The target is a house-cleaning noncanonical NTP pyrophosphatase (MazG superfamily) from Actinomycetota.

Target sequence: MADVDQLEKLSSKELHDRAVDHAVRHADVKFLWGLLEQIPAAEAAAGDLGESEVDIKNVLSLLHDYAHAGEGPVAEALRPLYIEYLAEHT

Starting minibinder: MSAKELFLKIFKKYKLPEKVAKEFANFILPLFEGSDIDDDAFIVKFAYEFMEEFQKSPTFKELLKLQ

A model of the two together, with the target as the first chain:
């Protein structure tokens, strides 16, 4: 079990990279789908409030927006998701 | 057979529109390229499990409206 205090010291990019790598290596598809579905909320939290609610239900929009999950303000908003996942699974 | 071809073959079994199947492959393929996973059996298992979880999601219900 990873220490939350140590995880909080990592960059958002490092948290993203570690969480996704763990999920892929262990076939944790539930985490991967959960991540995609959290992106619209993270975009709203990052101040990107456009058509977020419409995009939540659109598969193509979710896949397109994934590019933002590993860096920048969206990744910053996703830090709790990554930290919780890594603390629970590593 | 390439990982992309495997993903597309599996996604077609779930009767996804071709455009959606290609976008799923484009999402999943880079995940494996970054991880050194080179096991076709694992990749096939991953793709099936990914689609099974997708079918449970609210997102899948919205996809049906786009058909």
């Amino acid at each position: 079990m990873a220490d939350v205090d140590q995880l909080e010291k990592l960059s958002s990019k490092e948290l993203h990279d570690r969480a996704v790598d763990h999920a892929v290596r262990h076939a944790d598809v539930k985490f991967l789908w959960g991540l995609l579905e959290q992106i619209p909320a993270a975009e709203a939290a990052a101040g990107d409030l456009g058509e977020s609610e419409v995009d939540i239900k659109n598969v193509l929009s979710l896949l397109h927006d994934y590019a933002h999950a590993g860096e920048g303000p969206v990744a910053e908003a996703l830090r709790p998701l990554y930290i919780e996942y890594l603390a629970e699974h590593t | 057979m390439s990982a992309k071809e495997l993903f597309l073959k599996i996604f077609k079994k779930y009767k996804l529109p071709e455009k959606v199947a290609k976008e799923f492959a484009n999402f999943i393929l880079p995940l494996f390229e970054g991880s050194d996973i080179d096991d076709d059996a694992f990749i096939v298992k991953f793709a099936y499990e990914f689609m099974e979880e997708f079918q449970k999601s609210p997102t899948f219900k919205e996809l049906l409206k786009l058909q």

Every structure and outcome here is computed, with no experiment to confirm it.

The binder's Thr59, in helix 4, hydrogen-bonds to target Glu37 and rests against target Val59. Does p.Thr59Leu disrupt association? No, predicted association improves, and this variant becomes the template for further mutations. Leucine gives up the hydrogen bond but touches target Trp33, Glu37, Val59 and Leu62, suggesting that covering this largely nonpolar patch is worth more.

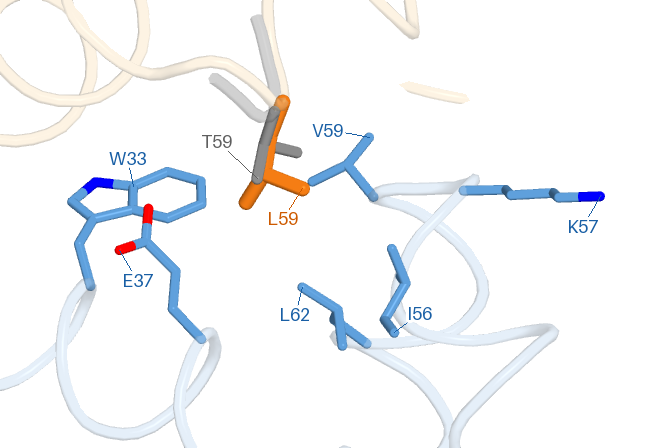
Around p.Thr59Leu, the old side chain is gray, the new one orange, and target residues, including Trp33, Glu37, Val59 and Leu62, blue. Only one of the repeated predictions is pictured each time, with dashes for its possible hydrogen bonds; the text counts only contacts that most of the models share.

In helix 2, binder Phe27 lies against target Leu36, Leu63 and Tyr66. How would you summarise the consequence of p.Phe27Val? Greatly reduced predicted binding. Valine keeps target Leu63 and Tyr66 but loses Leu36, probably because it is too short to span the surface the ring covers.

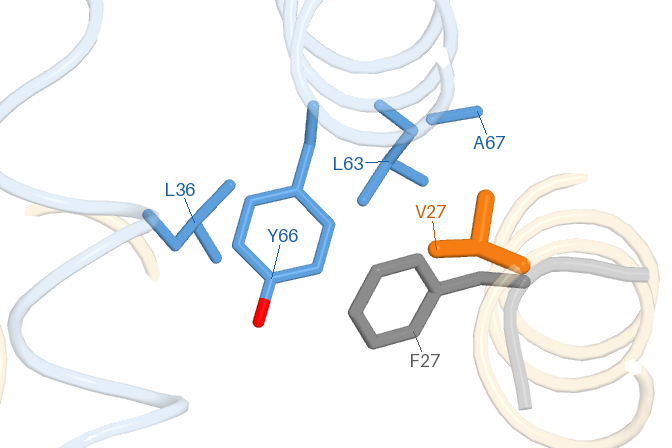
The p.Phe27Val site is shown with target Leu36, Leu63 and Tyr66.

Binder Phe54, in helix 3, touches target Trp33 and Val59. If your budget covers only improvements, does p.Phe54Leu qualify? It doesn't; predicted binding falls sharply. Leucine retains only target Trp33, and binder Phe50 loses its backbone hydrogen bond to that residue. The size and shape of the ring seem to matter beyond its hydrophobicity.

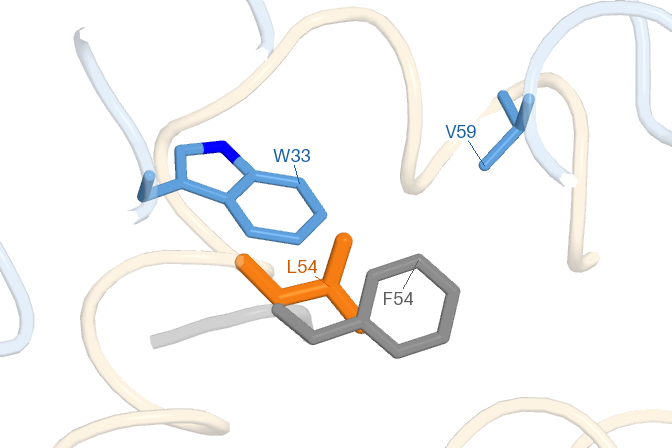
Target Trp33 and Val59 appear beside p.Phe54Leu.

Suppose p.Leu31Gln is introduced in helix 2, where the binder's leucine meets target Val24. What happens to binding? It is predicted to weaken greatly. Glutamine reaches target Val20 as well as Val24, while binder Phe24 loses target Trp33 and Val59. A polar amide probably suits these valines poorly, since their side chains offer it no hydrogen bonds.

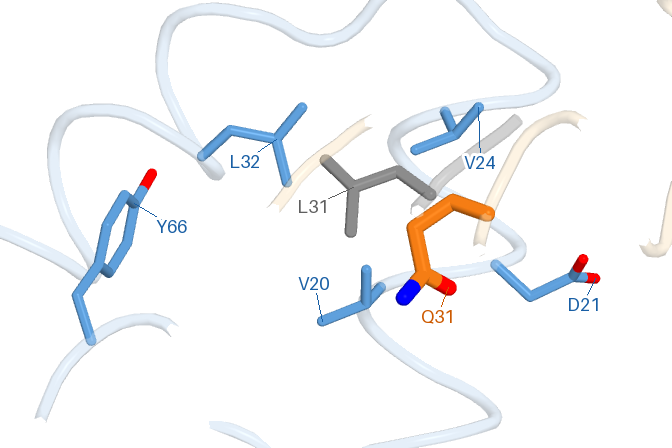
The view of p.Leu31Gln includes target Val20, Val24, Leu32 and Tyr66.

Binder Ser35, in helix 2, only grazes target Asp21 and Arg25. Frankly, is p.Ser35Trp bad news? Yes, modelled binding suffers badly. Tryptophan settles against target Val24 and Arg25, but that arginine loses its salt bridge to binder Asp36 and its contact with binder Ile37. The bulky ring may crowd its neighbours.

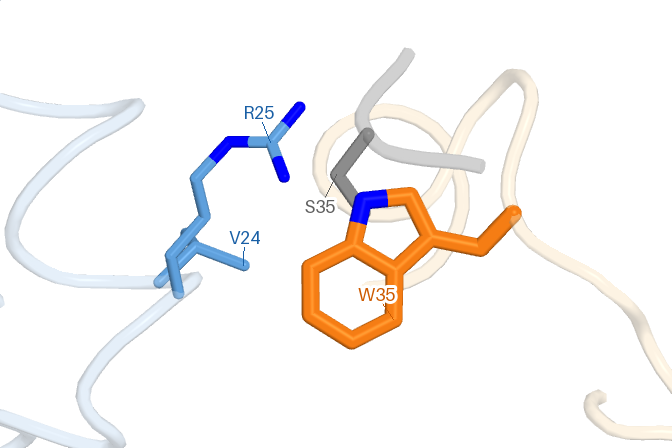
For p.Ser35Trp, the old binder is laid onto the new pose beside target Val24 and Arg25.

Does p.Leu31Asn, replacing the binder leucine that touches target Val24, disrupt association? Yes, predicted association is severely disrupted. The binder cannot be placed reliably, so there are no new contacts to interpret. Taken with the glutamine result, this suggests that the position needs a nonpolar side chain.

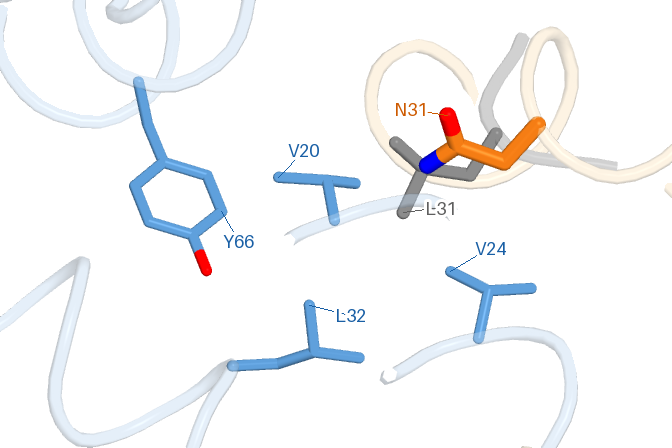
Target Val20, Val24, Leu32 and Tyr66 are drawn around p.Leu31Asn.

Binder Glu49, in helix 3, leans on target Val29. What, in brief, is the consequence of p.Glu49Lys? Much weaker predicted binding. Lysine touches target Ala27 and Val29 and hydrogen-bonds to the Ala27 backbone. However, binder Phe24 and Phe54 lose target Val59, and binder Leu59 loses target Leu62. The local gain may be outweighed by poorer packing elsewhere.

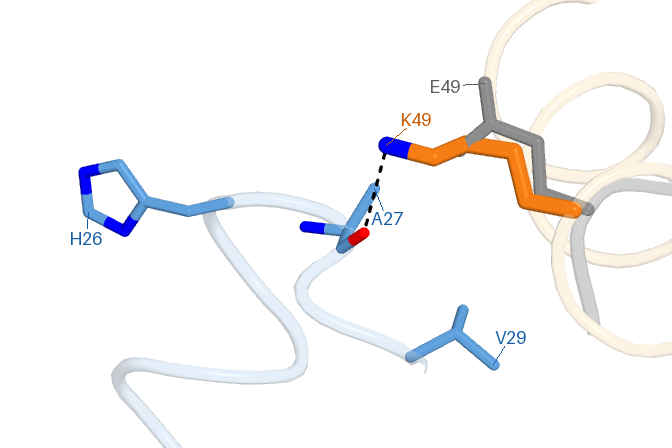
The p.Glu49Lys site appears with target His26, Ala27 and Val29.

Binder Phe50, in helix 3, contacts target Val29 and Trp33 and makes a backbone hydrogen bond to the latter. Does p.Phe50Gly earn a place on a budget reserved for gains? It doesn't; computed binding drops steeply. No trustworthy arrangement of the complex emerges. Removing the ring likely leaves a gap, and glycine may also loosen the helix.

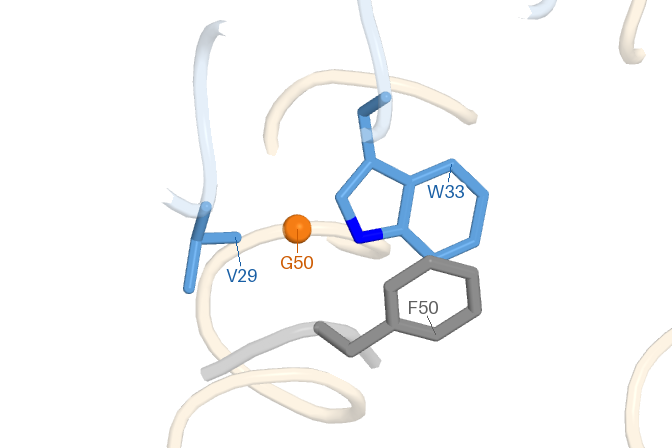
Target Val29 and Trp33 are shown next to p.Phe50Gly.

Suppose p.Glu62Lys reverses the charge in helix 4, where the binder's glutamate touches target Lys57. What follows? Binding is expected to weaken greatly. The new lysine meets target Val54 instead, and binder Leu59 loses target Val59 and Leu62. Repulsion from target Lys57 could be shifting the helix.

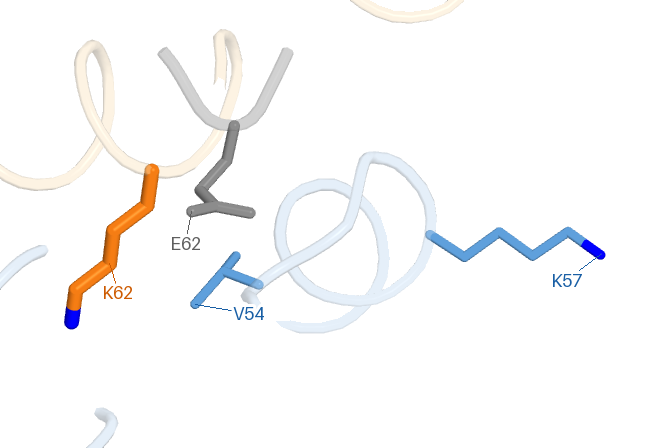
The view of p.Glu62Lys includes target Val54 and Lys57.

Is p.Phe27Trp bad news, given that the binder's phenylalanine spans target Leu36, Leu63 and Tyr66? Yes, predicted binding suffers heavily. Like valine, tryptophan keeps target Leu63 and Tyr66 but misses Leu36. With both a smaller and a larger residue faring poorly, the patch appears to select for shape.

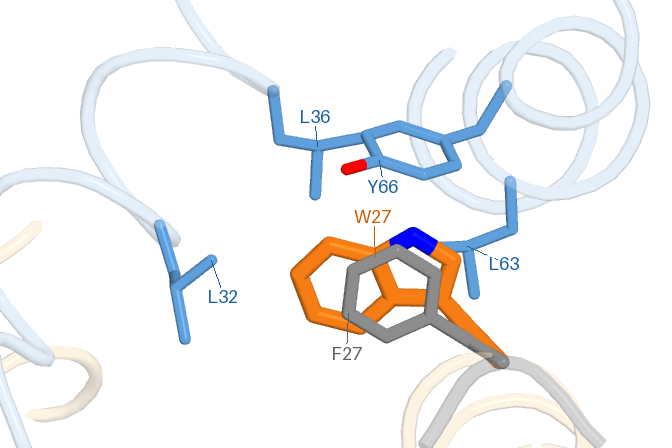
Target Leu32, Leu36, Leu63 and Tyr66 accompany p.Phe27Trp.

Does p.Glu62Arg, at the binder glutamate that touches target Lys57, disrupt association? Yes, modelled association is strongly disrupted. Arginine hydrogen-bonds to the backbone of target Val54 but leaves Lys57, and binder Leu59 loses target Trp33. The resemblance to lysine supports the idea that positive charge is unwelcome here.

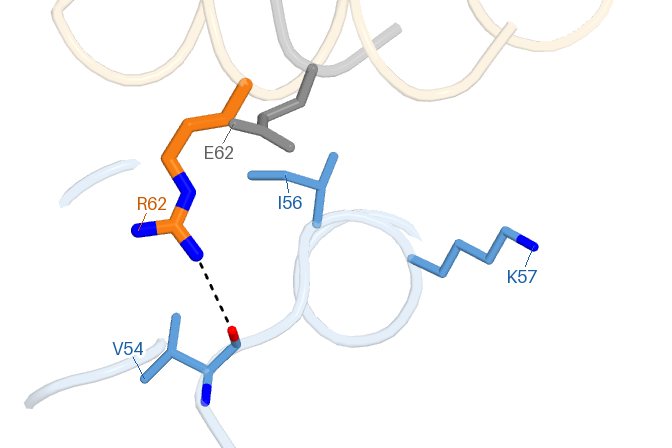
The p.Glu62Arg site is drawn with target Val54, Ile56 and Lys57.

How would you sum up p.Ser35Ala, at the binder serine that brushes target Asp21 and Arg25? Enhanced predicted binding, so the template now carries p.Ser35Ala/p.Thr59Leu. Alanine sits against target Arg25 and makes a backbone hydrogen bond to it, while binder Leu31 gains target Val20. A small, helix-favoring residue probably allows a closer fit. Binder Asp36 loses its salt bridge here too, so that loss alone is unlikely to explain the tryptophan result.

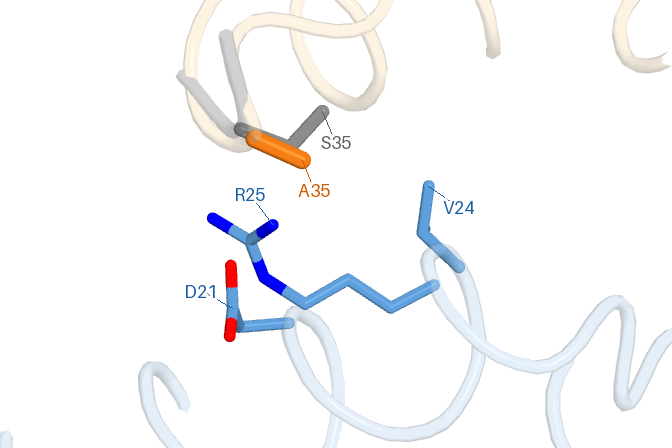
Target Asp21, Val24 and Arg25 appear around p.Ser35Ala.

Binder Phe46, in helix 3, covers target Ala27, Val29 and Leu32. With funds only for improvements, does p.Phe46Lys qualify? It doesn't; predicted binding plunges. The placement of the binder is too uncertain to give contacts, but burying a charge against these nonpolar residues is likely to be costly.

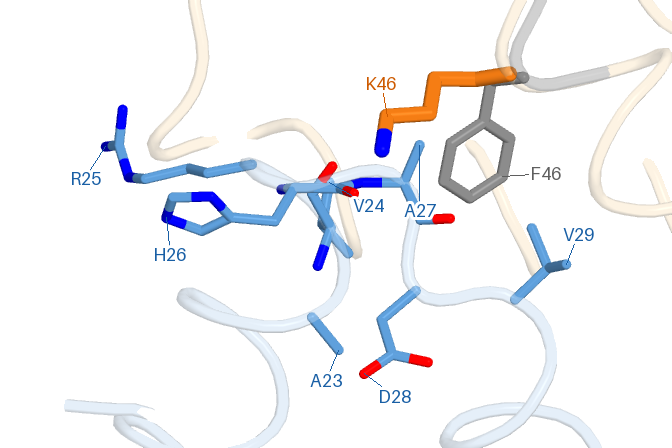
The p.Phe46Lys variant is laid onto the earlier design's pose, with target residues including Val24, Ala27 and Val29.

Suppose p.Gly34Asn is made in helix 2, where the binder's glycine scarcely reaches target Asp21 and Arg25. What happens? Little change in binding is predicted, and the template keeps glycine. Asparagine only skims target Arg25, so it probably lies too far out to contribute.

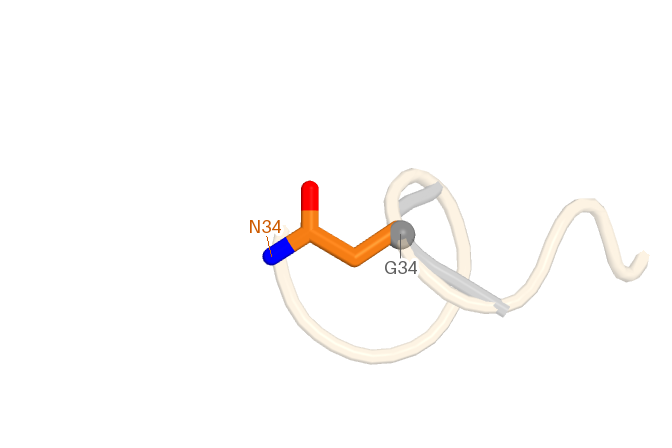
The p.Gly34Asn site is shown with no target residue near enough to draw.

Binder Leu59 touches target Trp33, Glu37, Val59 and Leu62. Honestly, does p.Leu59Val spell trouble? Yes, computed binding suffers greatly. The new valine contacts only target Ile56 and Val59. Like the original threonine, it is short and branches near the backbone, which suggests that leucine's advantage depends on reach as well as nonpolar character.

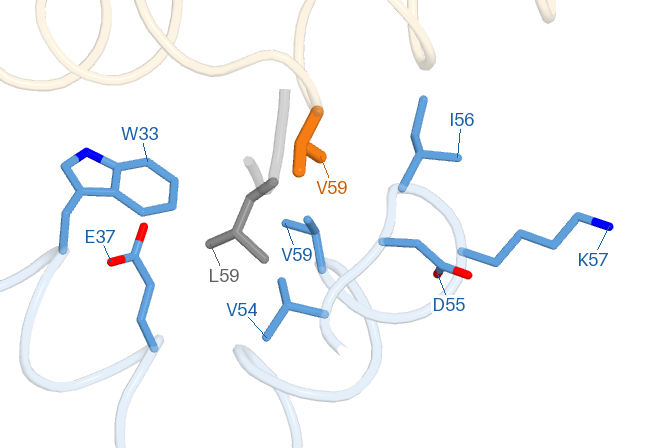
The view of p.Leu59Val includes target Trp33, Glu37, Ile56 and Val59.

Binder Glu23, in helix 2, rests on target Leu60. Does p.Glu23His disrupt association? Yes, predicted association is much weaker. Histidine still touches target Leu60, so the local contact does not explain the result. More distant losses, such as binder Glu49 leaving target Val29 and binder Phe54 leaving target Val59, may reflect a shift of the whole binder.

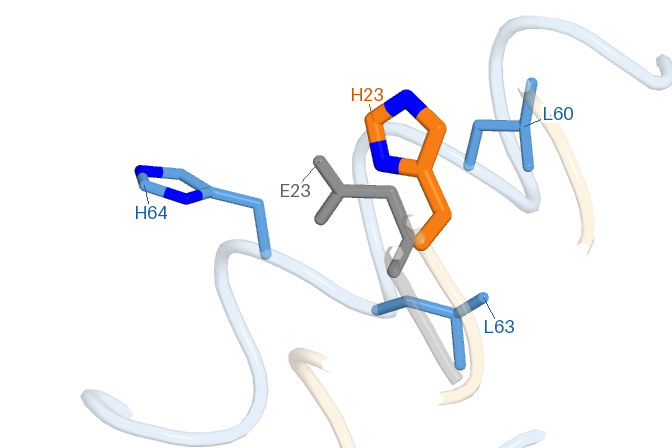
Target Leu60, Leu63 and His64 are drawn beside p.Glu23His.

The best design overall is p.Ser35Ala/p.Thr59Leu, with a confidently modelled interface and far better predicted binding than the starting minibinder.

Final sequence: MSAKELFLKIFKKYKLPEKVAKEFANFILPLFEGADIDDDAFIVKFAYEFMEEFQKSPLFKELLKLQ

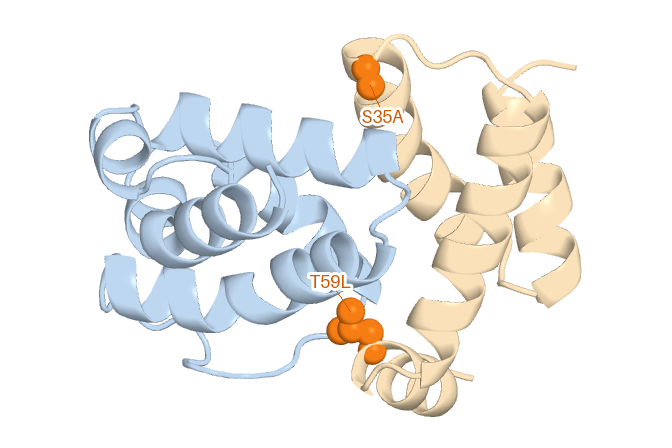
The final complex shows the target in pale blue, the binder in pale orange, and the side chains of p.Ser35Ala/p.Thr59Leu as orange spheres.

The predictions favor a binder that covers this target's nonpolar helical surface with closely fitted hydrophobic side chains. Binder Phe24, Phe50, Phe54 and Leu59 gather around target Trp33, binder Phe27 spans target Leu36, Leu63 and Tyr66, and binder Phe46 covers target Ala27, Val29 and Leu32. Among the residues tried, the binder does best with phenylalanine at 27, 46, 50 and 54, leucine at 31 and 59, a small alanine at 35 beside target Arg25, and glutamate at 23, 49 and 62. Position 34 accepts either glycine or asparagine.

The predictions disfavor resizing or removing the tested rings, polar amides at 31, bulk at 35, short branched residues at 59, histidine at 23, and positive charge at 46, 49 or 62. They also favor preserving the fit around target Trp33 and Val59 over gaining a new hydrogen bond at its expense.